Tuning a minibinder against integration host factor subunit beta

The target is integration host factor subunit beta from an unclassified Candidatus Hydrogenedentes bacterium: MVKEELVEEIAKSLNLTKFEAHNIFDAAIESIKEMLEEGKKIEIREFGTFSAVMRKPKLGRIISTGGTVKIPARMAPKFLPGKILKDLVNQGISTKSEVIKTSSEK

The starting binder has 80 residues: GEDEDEEVNEQGLSRKQRLAIMILAIMGMIIAQTARGKPRYRMILRIVLNKLRQLQRKAPKKLKRIVNRAIREIEEALNQ

Predicted starting complex, target first:
């Protein structure tokens, strides 16, 4: 499902105009970008946390020379889902495929 | 996905409608955390708030917590 399909489905399902749904979606994405650019976390209760985390520095190899290069520590974006979101996903999957998964895998 | 619209819960909400409610609540909370004192987000937050208030009564039990929290956080953001 691509952005436009998701936005149109939200608009239909909730009786919003496409313009409103696009603006809400774009504002949410821009909000995440702004917070992460500022090094801030976005904690969304019941859903999860967006954050920027430090990645470890490491040494890489320069294949052409056989030497090494420092790959510096970098900030990387990360999403940590909350327990309740994880549980909702498992309940949805369990409702649809419970017969198959509980009998075969574990 | 067209066949997924046929599955409804005990309150008459389709699976797509339940997902849309959750996504709207999440987007509202994301915007509310960033919007403190930023007038450009106030109109969008009011649109989200009004829709979430309408949906609050229809939301299944599992979604009522996230919808109510989103309403509270948006209201707090609009008071700043």
């Amino acid at each position: 499902m691509v952005k436009e399909e998701l936005v149109e489905e939200i608009a239909k399902s909730l009786n919003l105009t496409k313009f409103e749904a696009h603006n809400i979606f774009d504002a949410a994405i821009e909000s995440i970008k702004e917070m992460l650019e500022e090094g801030k976390k976005i904690e969304i209760r019941e859903f999860g946390t967006f954050s920027a985390v430090m990645r470890k520095p490491k040494l890489g190899r320069i294949i052409s020379t056989g030497g090494t290069v420092k790959i510096p520590a970098r900030m990387a974006p990360k999403f940590l889902p909350g327990k309740i979101l994880k549980d909702l996903v498992n309940q949805g999957i369990s409702t649809k495929s419970e017969v198959i998964k509980t009998s075969s895998e574990k | 996905g067209e066949d997924e619209d046929e599955e409804v819960n005990e309150q008459g909400l389709s699976r797509k409608q339940r997902l849309a409610i959750m996504i709207l609540a999440i987007m509202g909370m994301i915007i509310a955390q960033t919007a403190r004192g930023k007038p450009r987000y106030r109109m969008i937050l009011r649109i989200v708030l009004n829709k979430l208030r309408q949906l609050q009564r229809k939301a299944p039990k599992k979604l009522k917590r996230i919808v109510n929290r989103a309403i509270r956080e948006i209201e707090e953001a609009l008071n700043q």

The site is a largely helical, hydrophobic surface. The binder's first helix runs from target Ile10 and Leu14, across target Ile24 and Ala28, to a strand bearing target Ile42 and Ile44. Its second helix lies alongside, while a loop and its third helix reach target Glu34 and Glu46 respectively. All structures and binding effects here are computed predictions, not measurements. Each candidate modifies the incumbent, the best design so far, and residues are the binder's unless marked as the target's.

Candidate 1 puts leucine in place of Ile21 and Met27, phenylalanine in place of Ile31 and arginine in place of Lys38. Predicted affinity falls. Met27 rests against target Ile24, Phe25 and Ala28, whereas leucine reaches only the last. Positions 30 and 31 also lose target Ala28, suggesting a poorer central fit.

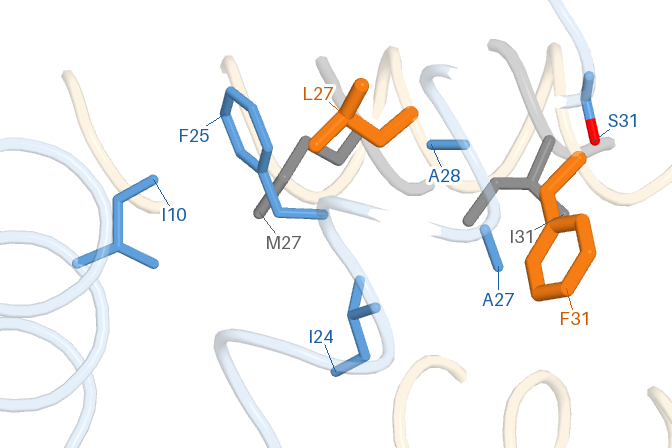
Phenylalanine in place of Ile31 and leucine in place of Met27, old side chains gray and new orange, with target Ile24, Phe25 and Ala28 in blue. The close-ups each come from a single predicted structure, whose polar contacts are dashed; the text goes by what most predictions agree on, which may be fewer bonds.

Candidate 2 has lysine in place of Tyr41 and Arg65, and threonine in place of Arg69. Predicted binding is about the same. Lys41 trades a hydrogen bond to target Glu34 for a salt bridge, and Lys65 preserves the pairing with target Glu46.

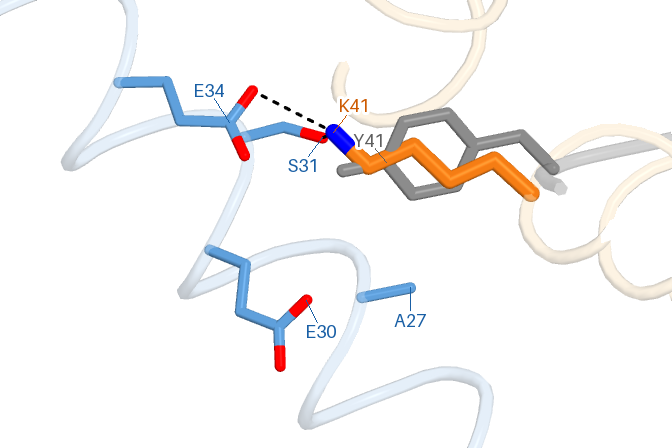
Lysine in place of Tyr41, near target Ser31 and Glu34.

With histidine in place of Gln17 and glycine in place of Lys62, candidate 3 leaves predicted affinity level. Position 17 exchanges packing against target Ser13 for a hydrogen bond to its backbone, and Lys62 has little contact to lose.

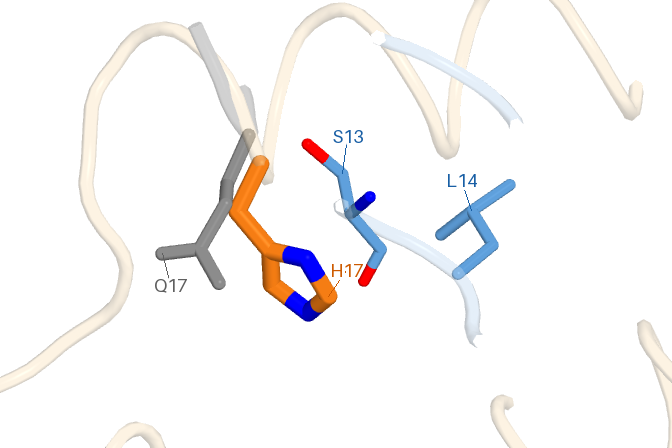
Histidine in place of Gln17, near target Ser13 and Leu14.

Candidate 4, with tyrosine in place of Ala20 and arginine in place of Tyr41, is predicted to improve binding and becomes the incumbent. Alanine meets only target Leu14, while the tyrosine ring also covers target Glu9, Ile10 and Ser13. Arg41 forms a salt bridge with target Glu34. Either swap may contribute.

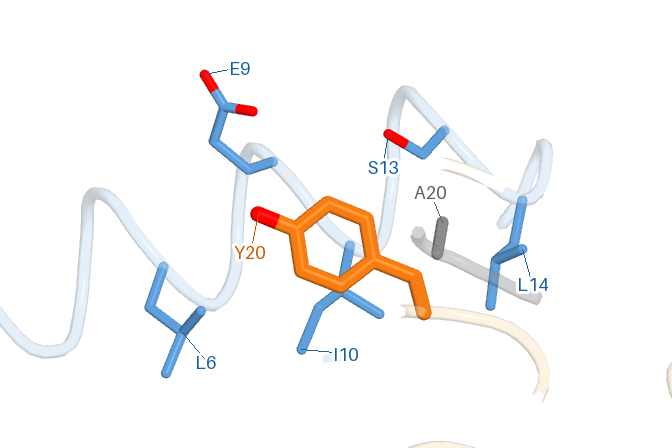
Tyrosine in place of Ala20, near target Glu9, Ile10, Ser13 and Leu14.

Candidate 5 carries histidine in place of Asp3, asparagine in place of Ile31, serine in place of Lys38 and tyrosine in place of Val48. The predicted loss is large. Asn31 loses target Ile24 and sets an amide against nonpolar target Ala27 and Ala28, probably a poor match. Ser38 gives up a salt bridge to target Glu34, though Tyr48 adds a hydrogen bond to target Ile24's backbone.

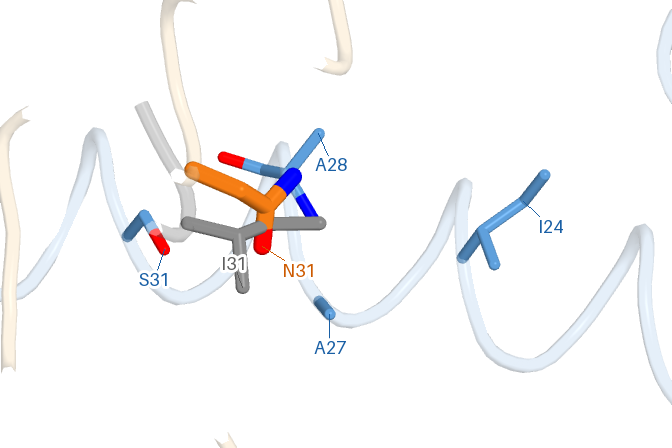
Asparagine in place of Ile31, near target Ile24, Ala27 and Ala28.

Candidate 6 has leucine in place of Glu6, lysine in place of Arg15 and Arg69, and valine in place of Ile23. The modelled interaction holds steady. Position 15 lets go of target Thr95, and the other three hardly engage the target.

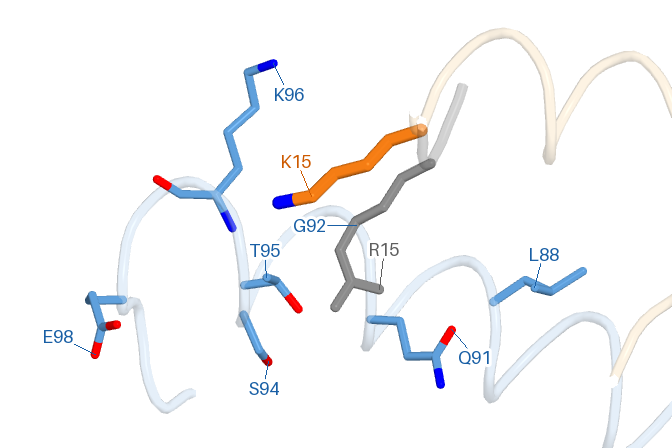
Lysine in place of Arg15, near target Gly92 and Thr95.

Valine in place of Glu6, leucine in place of Ile30 and alanine in place of Leu55 make candidate 7, which is expected to bind about equally well. Leu30 keeps target Ile32 and exchanges target Ala28 for target Ile42 and Ile44, so this patch seems to accept a similar aliphatic side chain.

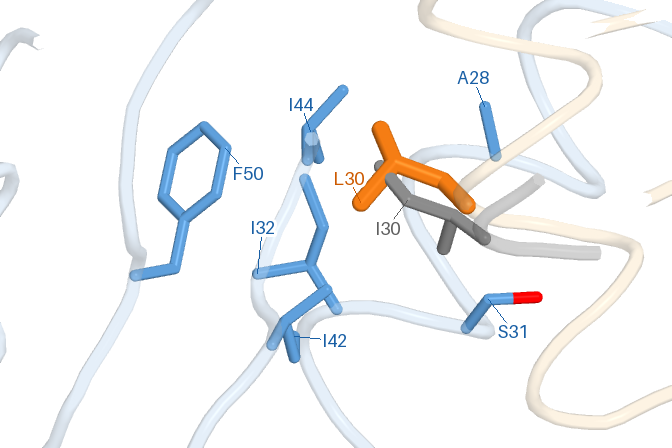
Leucine in place of Ile30, near target Ile32, Ile42 and Ile44.

Candidate 8 puts arginine in place of Leu19 and Lys62, and alanine in place of Tyr20. Predicted affinity is essentially unchanged. Removing the ring costs packing against target Glu9 and Ser13, but Arg19 takes over Lys16's salt bridge to that glutamate and Arg69 gains one with target Glu46, perhaps compensating.

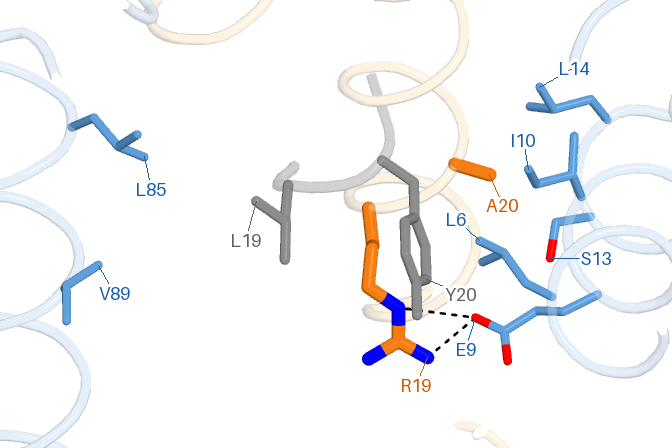
Alanine in place of Tyr20 and arginine in place of Leu19, near target Glu9 and Leu14.

Candidate 9, with glutamine in place of Glu2 and Arg41 and arginine in place of Glu6, shows no clear predicted change. The salt bridge from position 41 to target Glu34 disappears, so it appears dispensable here.

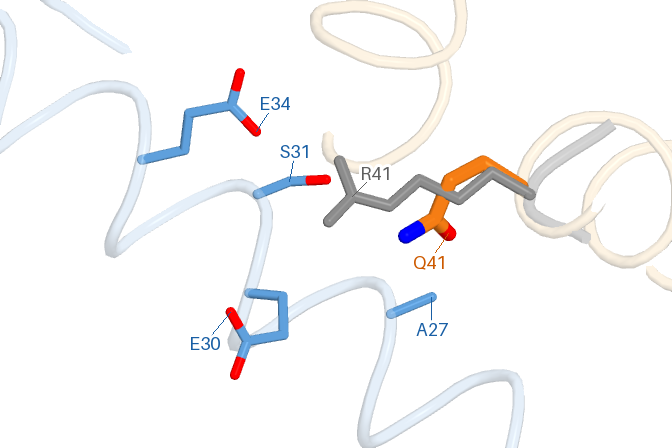
Glutamine in place of Arg41, near target Ala27 and Glu34.

Candidate 10 has glutamate in place of Asp3, proline in place of Glu6, lysine in place of Met27 and phenylalanine in place of Ile30. Predicted affinity falls sharply. The binder cannot be placed reliably, so its new contacts are unknown. Burying a charge against target Ile24 and Phe25, or crowding target Ala28 and Ile32 with a ring, could be responsible.

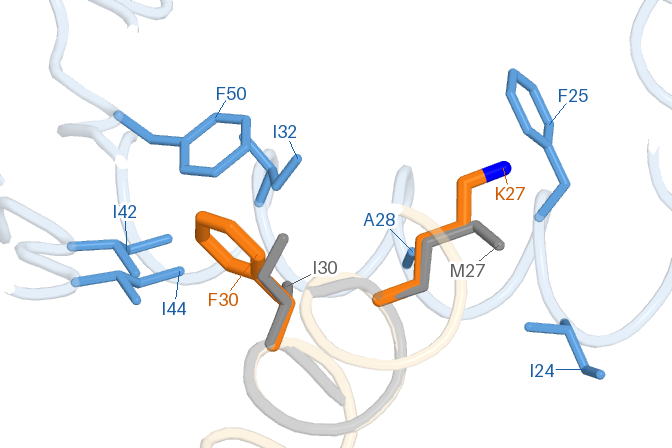
Phenylalanine in place of Ile30 and lysine in place of Met27, overlaid on the incumbent's pose near target Phe25, Ala28 and Ile32.

Candidate 11 carries glycine in place of Leu24, isoleucine in place of Met29, glutamate in place of Ile44 and phenylalanine in place of Leu55. The modelled interaction gets weaker. Glycine removes packing against target Leu14 and Ile24 and may loosen the first helix. Glu44 brings a charge beside target Ile24, another plausible cost.

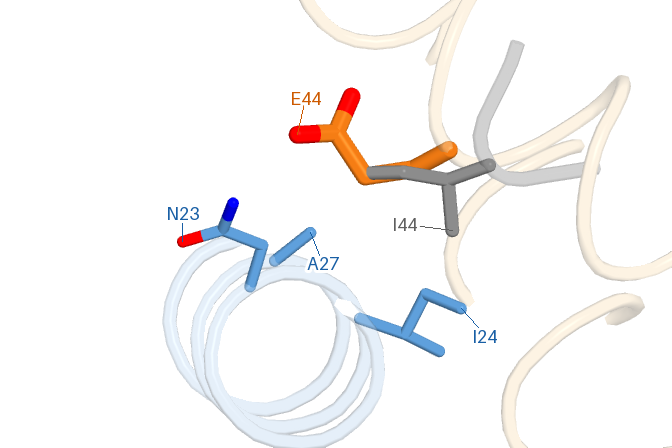
Glutamate in place of binder Ile44, near target Asn23, Ile24 and Ala27.

With lysine in place of Arg15 and Ile47, candidate 12 is predicted to bind much like the incumbent. Position 47 turns its packing against target Glu20 into a salt bridge, while position 15 loses target Thr95.

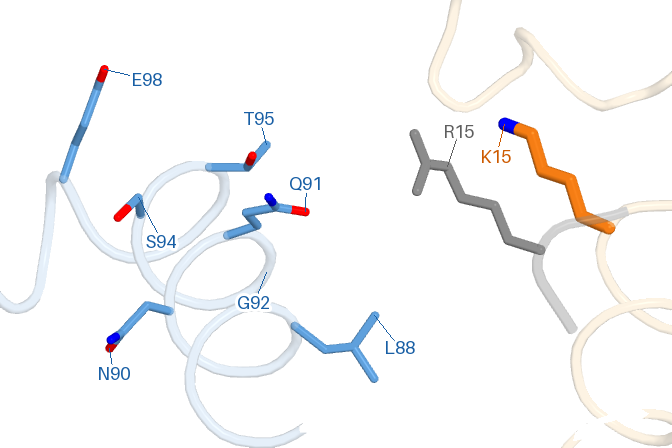
Lysine in place of Arg15, near target Ser94 and Thr95.

Candidate 13 puts glutamine in place of Met29, alanine in place of Thr34 and serine in place of Ile44. Predicted affinity rises, and all three swaps carry forward. Ser44 replaces packing with a hydrogen bond to target Asn23, Gln29 stays against target Ile44, and Ala34 still meets target Ser31 and Met35 without threonine's hydrogen bond. Ile30 gains target Ile42 and Lys38 pairs with target Glu38, so smaller side chains may let the binder settle differently.

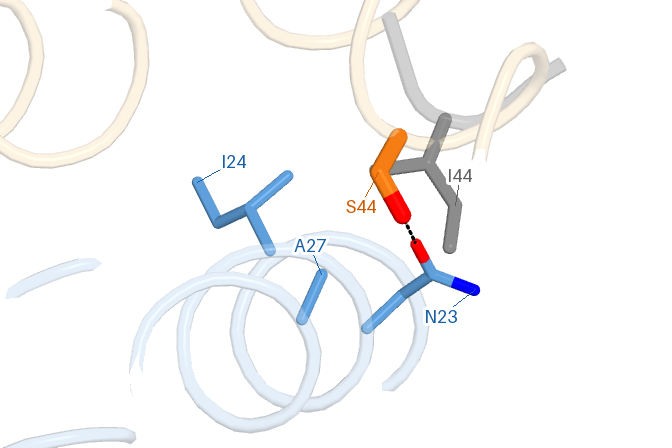
Serine in place of binder Ile44, near target Asn23, Ile24 and Ala27.

Candidate 14, with asparagine in place of Lys16, phenylalanine in place of Tyr20 and lysine in place of Ile30, is expected to be a far weaker binder. No dependable bound arrangement emerges. Ile30 normally sits among target Ala28, Ile32, Ile42 and Ile44, where a charge is probably costly, and asparagine cannot reproduce Lys16's salt bridge to target Glu9.

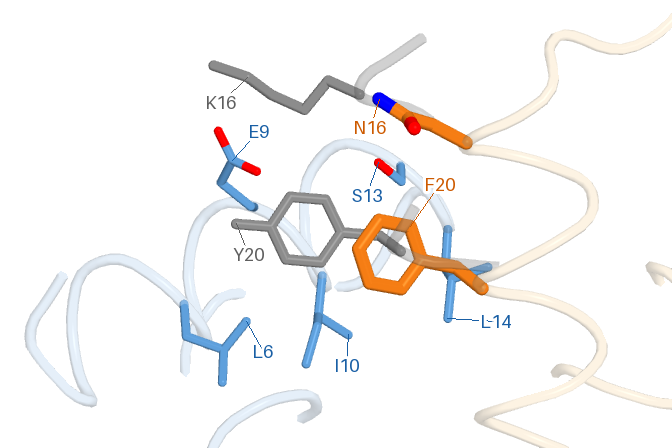
Phenylalanine in place of Tyr20 and asparagine in place of Lys16, near target Glu9 and Ser13.

Candidate 15 has arginine in place of Leu19, leucine in place of Ile21, threonine in place of Ile23 and lysine in place of Gln56. A predicted gain makes it the incumbent. These residues at most graze the target, so their own contacts do not explain the result. The effect may be indirect: Tyr20 now hydrogen-bonds to target Glu9, Leu24 regains target Ile24, and Lys51 leans on target Leu14.

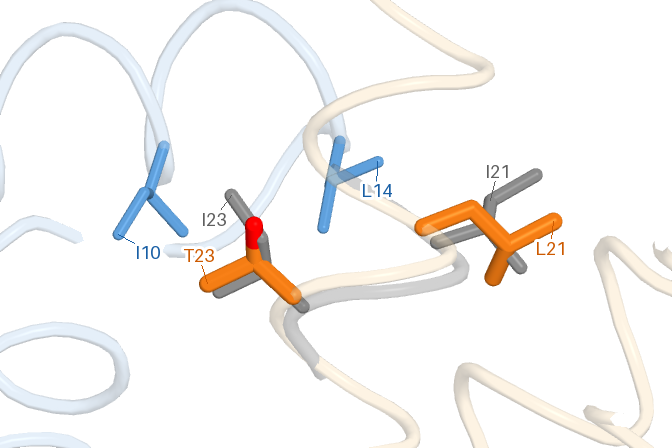
Leucine in place of Ile21 and threonine in place of Ile23, near target Ile10 and Leu14.

Candidate 16 combines arginine in place of Lys16 with leucine in place of Tyr20 and Arg69, and is predicted to impair binding. Leu20 loses target Leu6 and Ser13 and the hydrogen bond to target Glu9, while Leu69 drops a salt bridge to target Glu46. Arg16's new pairing with target Glu9 apparently cannot offset this.

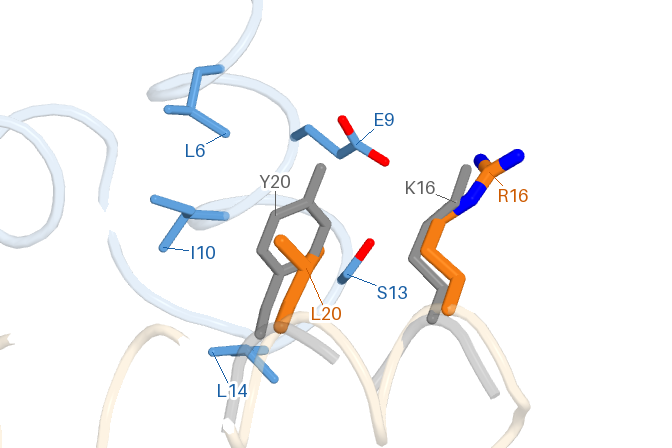
Leucine in place of Tyr20 and arginine in place of Lys16, near target Leu6, Glu9 and Ser13.

Candidate 17 carries tyrosine in place of Ile30, lysine in place of Arg40 and glutamate in place of Arg69. The modelled interaction gets much weaker. Tyr30 reaches target Met35 and the backbone of target Glu43 but leaves target Ala28 and Ile32, and Ile26 loses target Phe47, suggesting the ring is too bulky. Glu69 also forfeits the salt bridge to target Glu46.

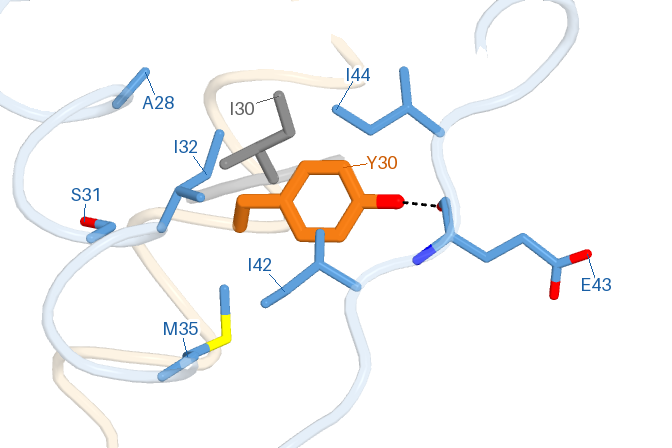
Tyrosine in place of Ile30, near target Ala28, Ile32, Met35 and Glu43.

Candidate 18 puts leucine in place of Gln33, tryptophan in place of Arg41 and Leu55, and lysine in place of Ile66. The outcome is a predicted loss. Leu33 cannot keep glutamine's hydrogen bond to the backbone of target Glu43, Trp41 trades the target Glu34 salt bridge for a hydrogen bond to target Ser31, and Trp55 seems to displace Lys51 from target Leu14. These changes may outweigh Lys66's new pairing with target Glu46.

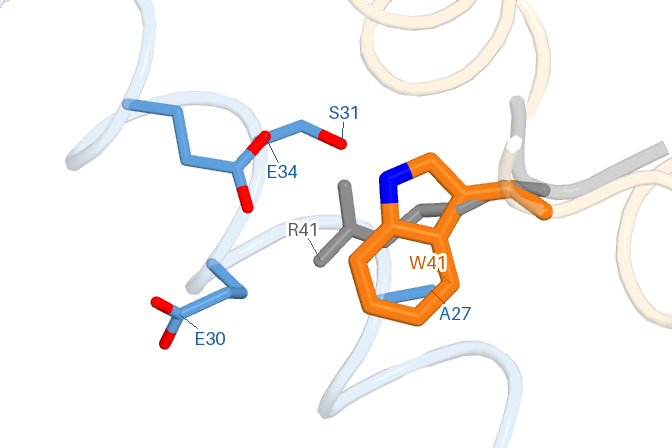
Tryptophan in place of Arg41, near target Ala27, Ser31 and Glu34.

The best design is candidate 15, which also inherits the swaps of candidates 4 and 13. It is expected to be a far stronger binder than the starting design, and its interface is modelled with confidence: GEDEDEEVNEQGLSRKQRRYLMTLAIMGQIIAQAARGKPRRRMSLRIVLNKLRQLKRKAPKKLKRIVNRAIREIEEALNQ

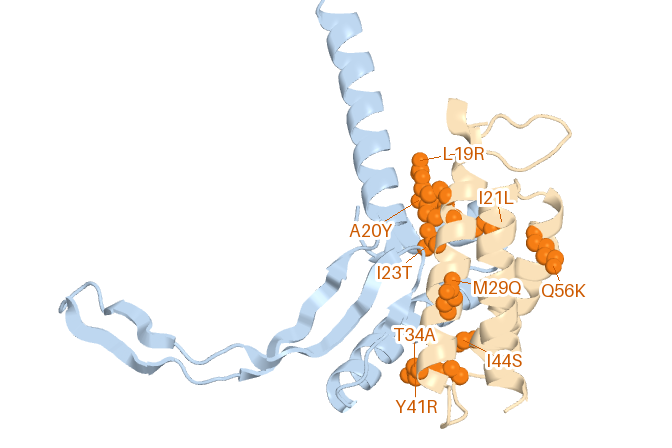
The whole final complex, with the target pale blue, the binder pale orange and side chains that differ from the start as orange spheres.

The predictions favor a hydrophobic stripe along the first helix, with Leu24, Ile26, Met27, Ile30 and Ile31 covering the target's nonpolar surface. Position 30 suits isoleucine or leucine. At position 20, tyrosine offers broad packing and a hydrogen bond to target Glu9, although alanine is tolerated in one combination.

Around that stripe, the predictions favor small residues at 34 and 44, backbone hydrogen bonds from Gln33 and Lys51, and positive side chains near target Glu34 and Glu46, though individual salt bridges can be expendable. They argue against charge at 27 or 30, aromatic rings at 30 or 31, asparagine at 31 and glycine at 24. Since every candidate combines swaps, each of these preferences remains an inference.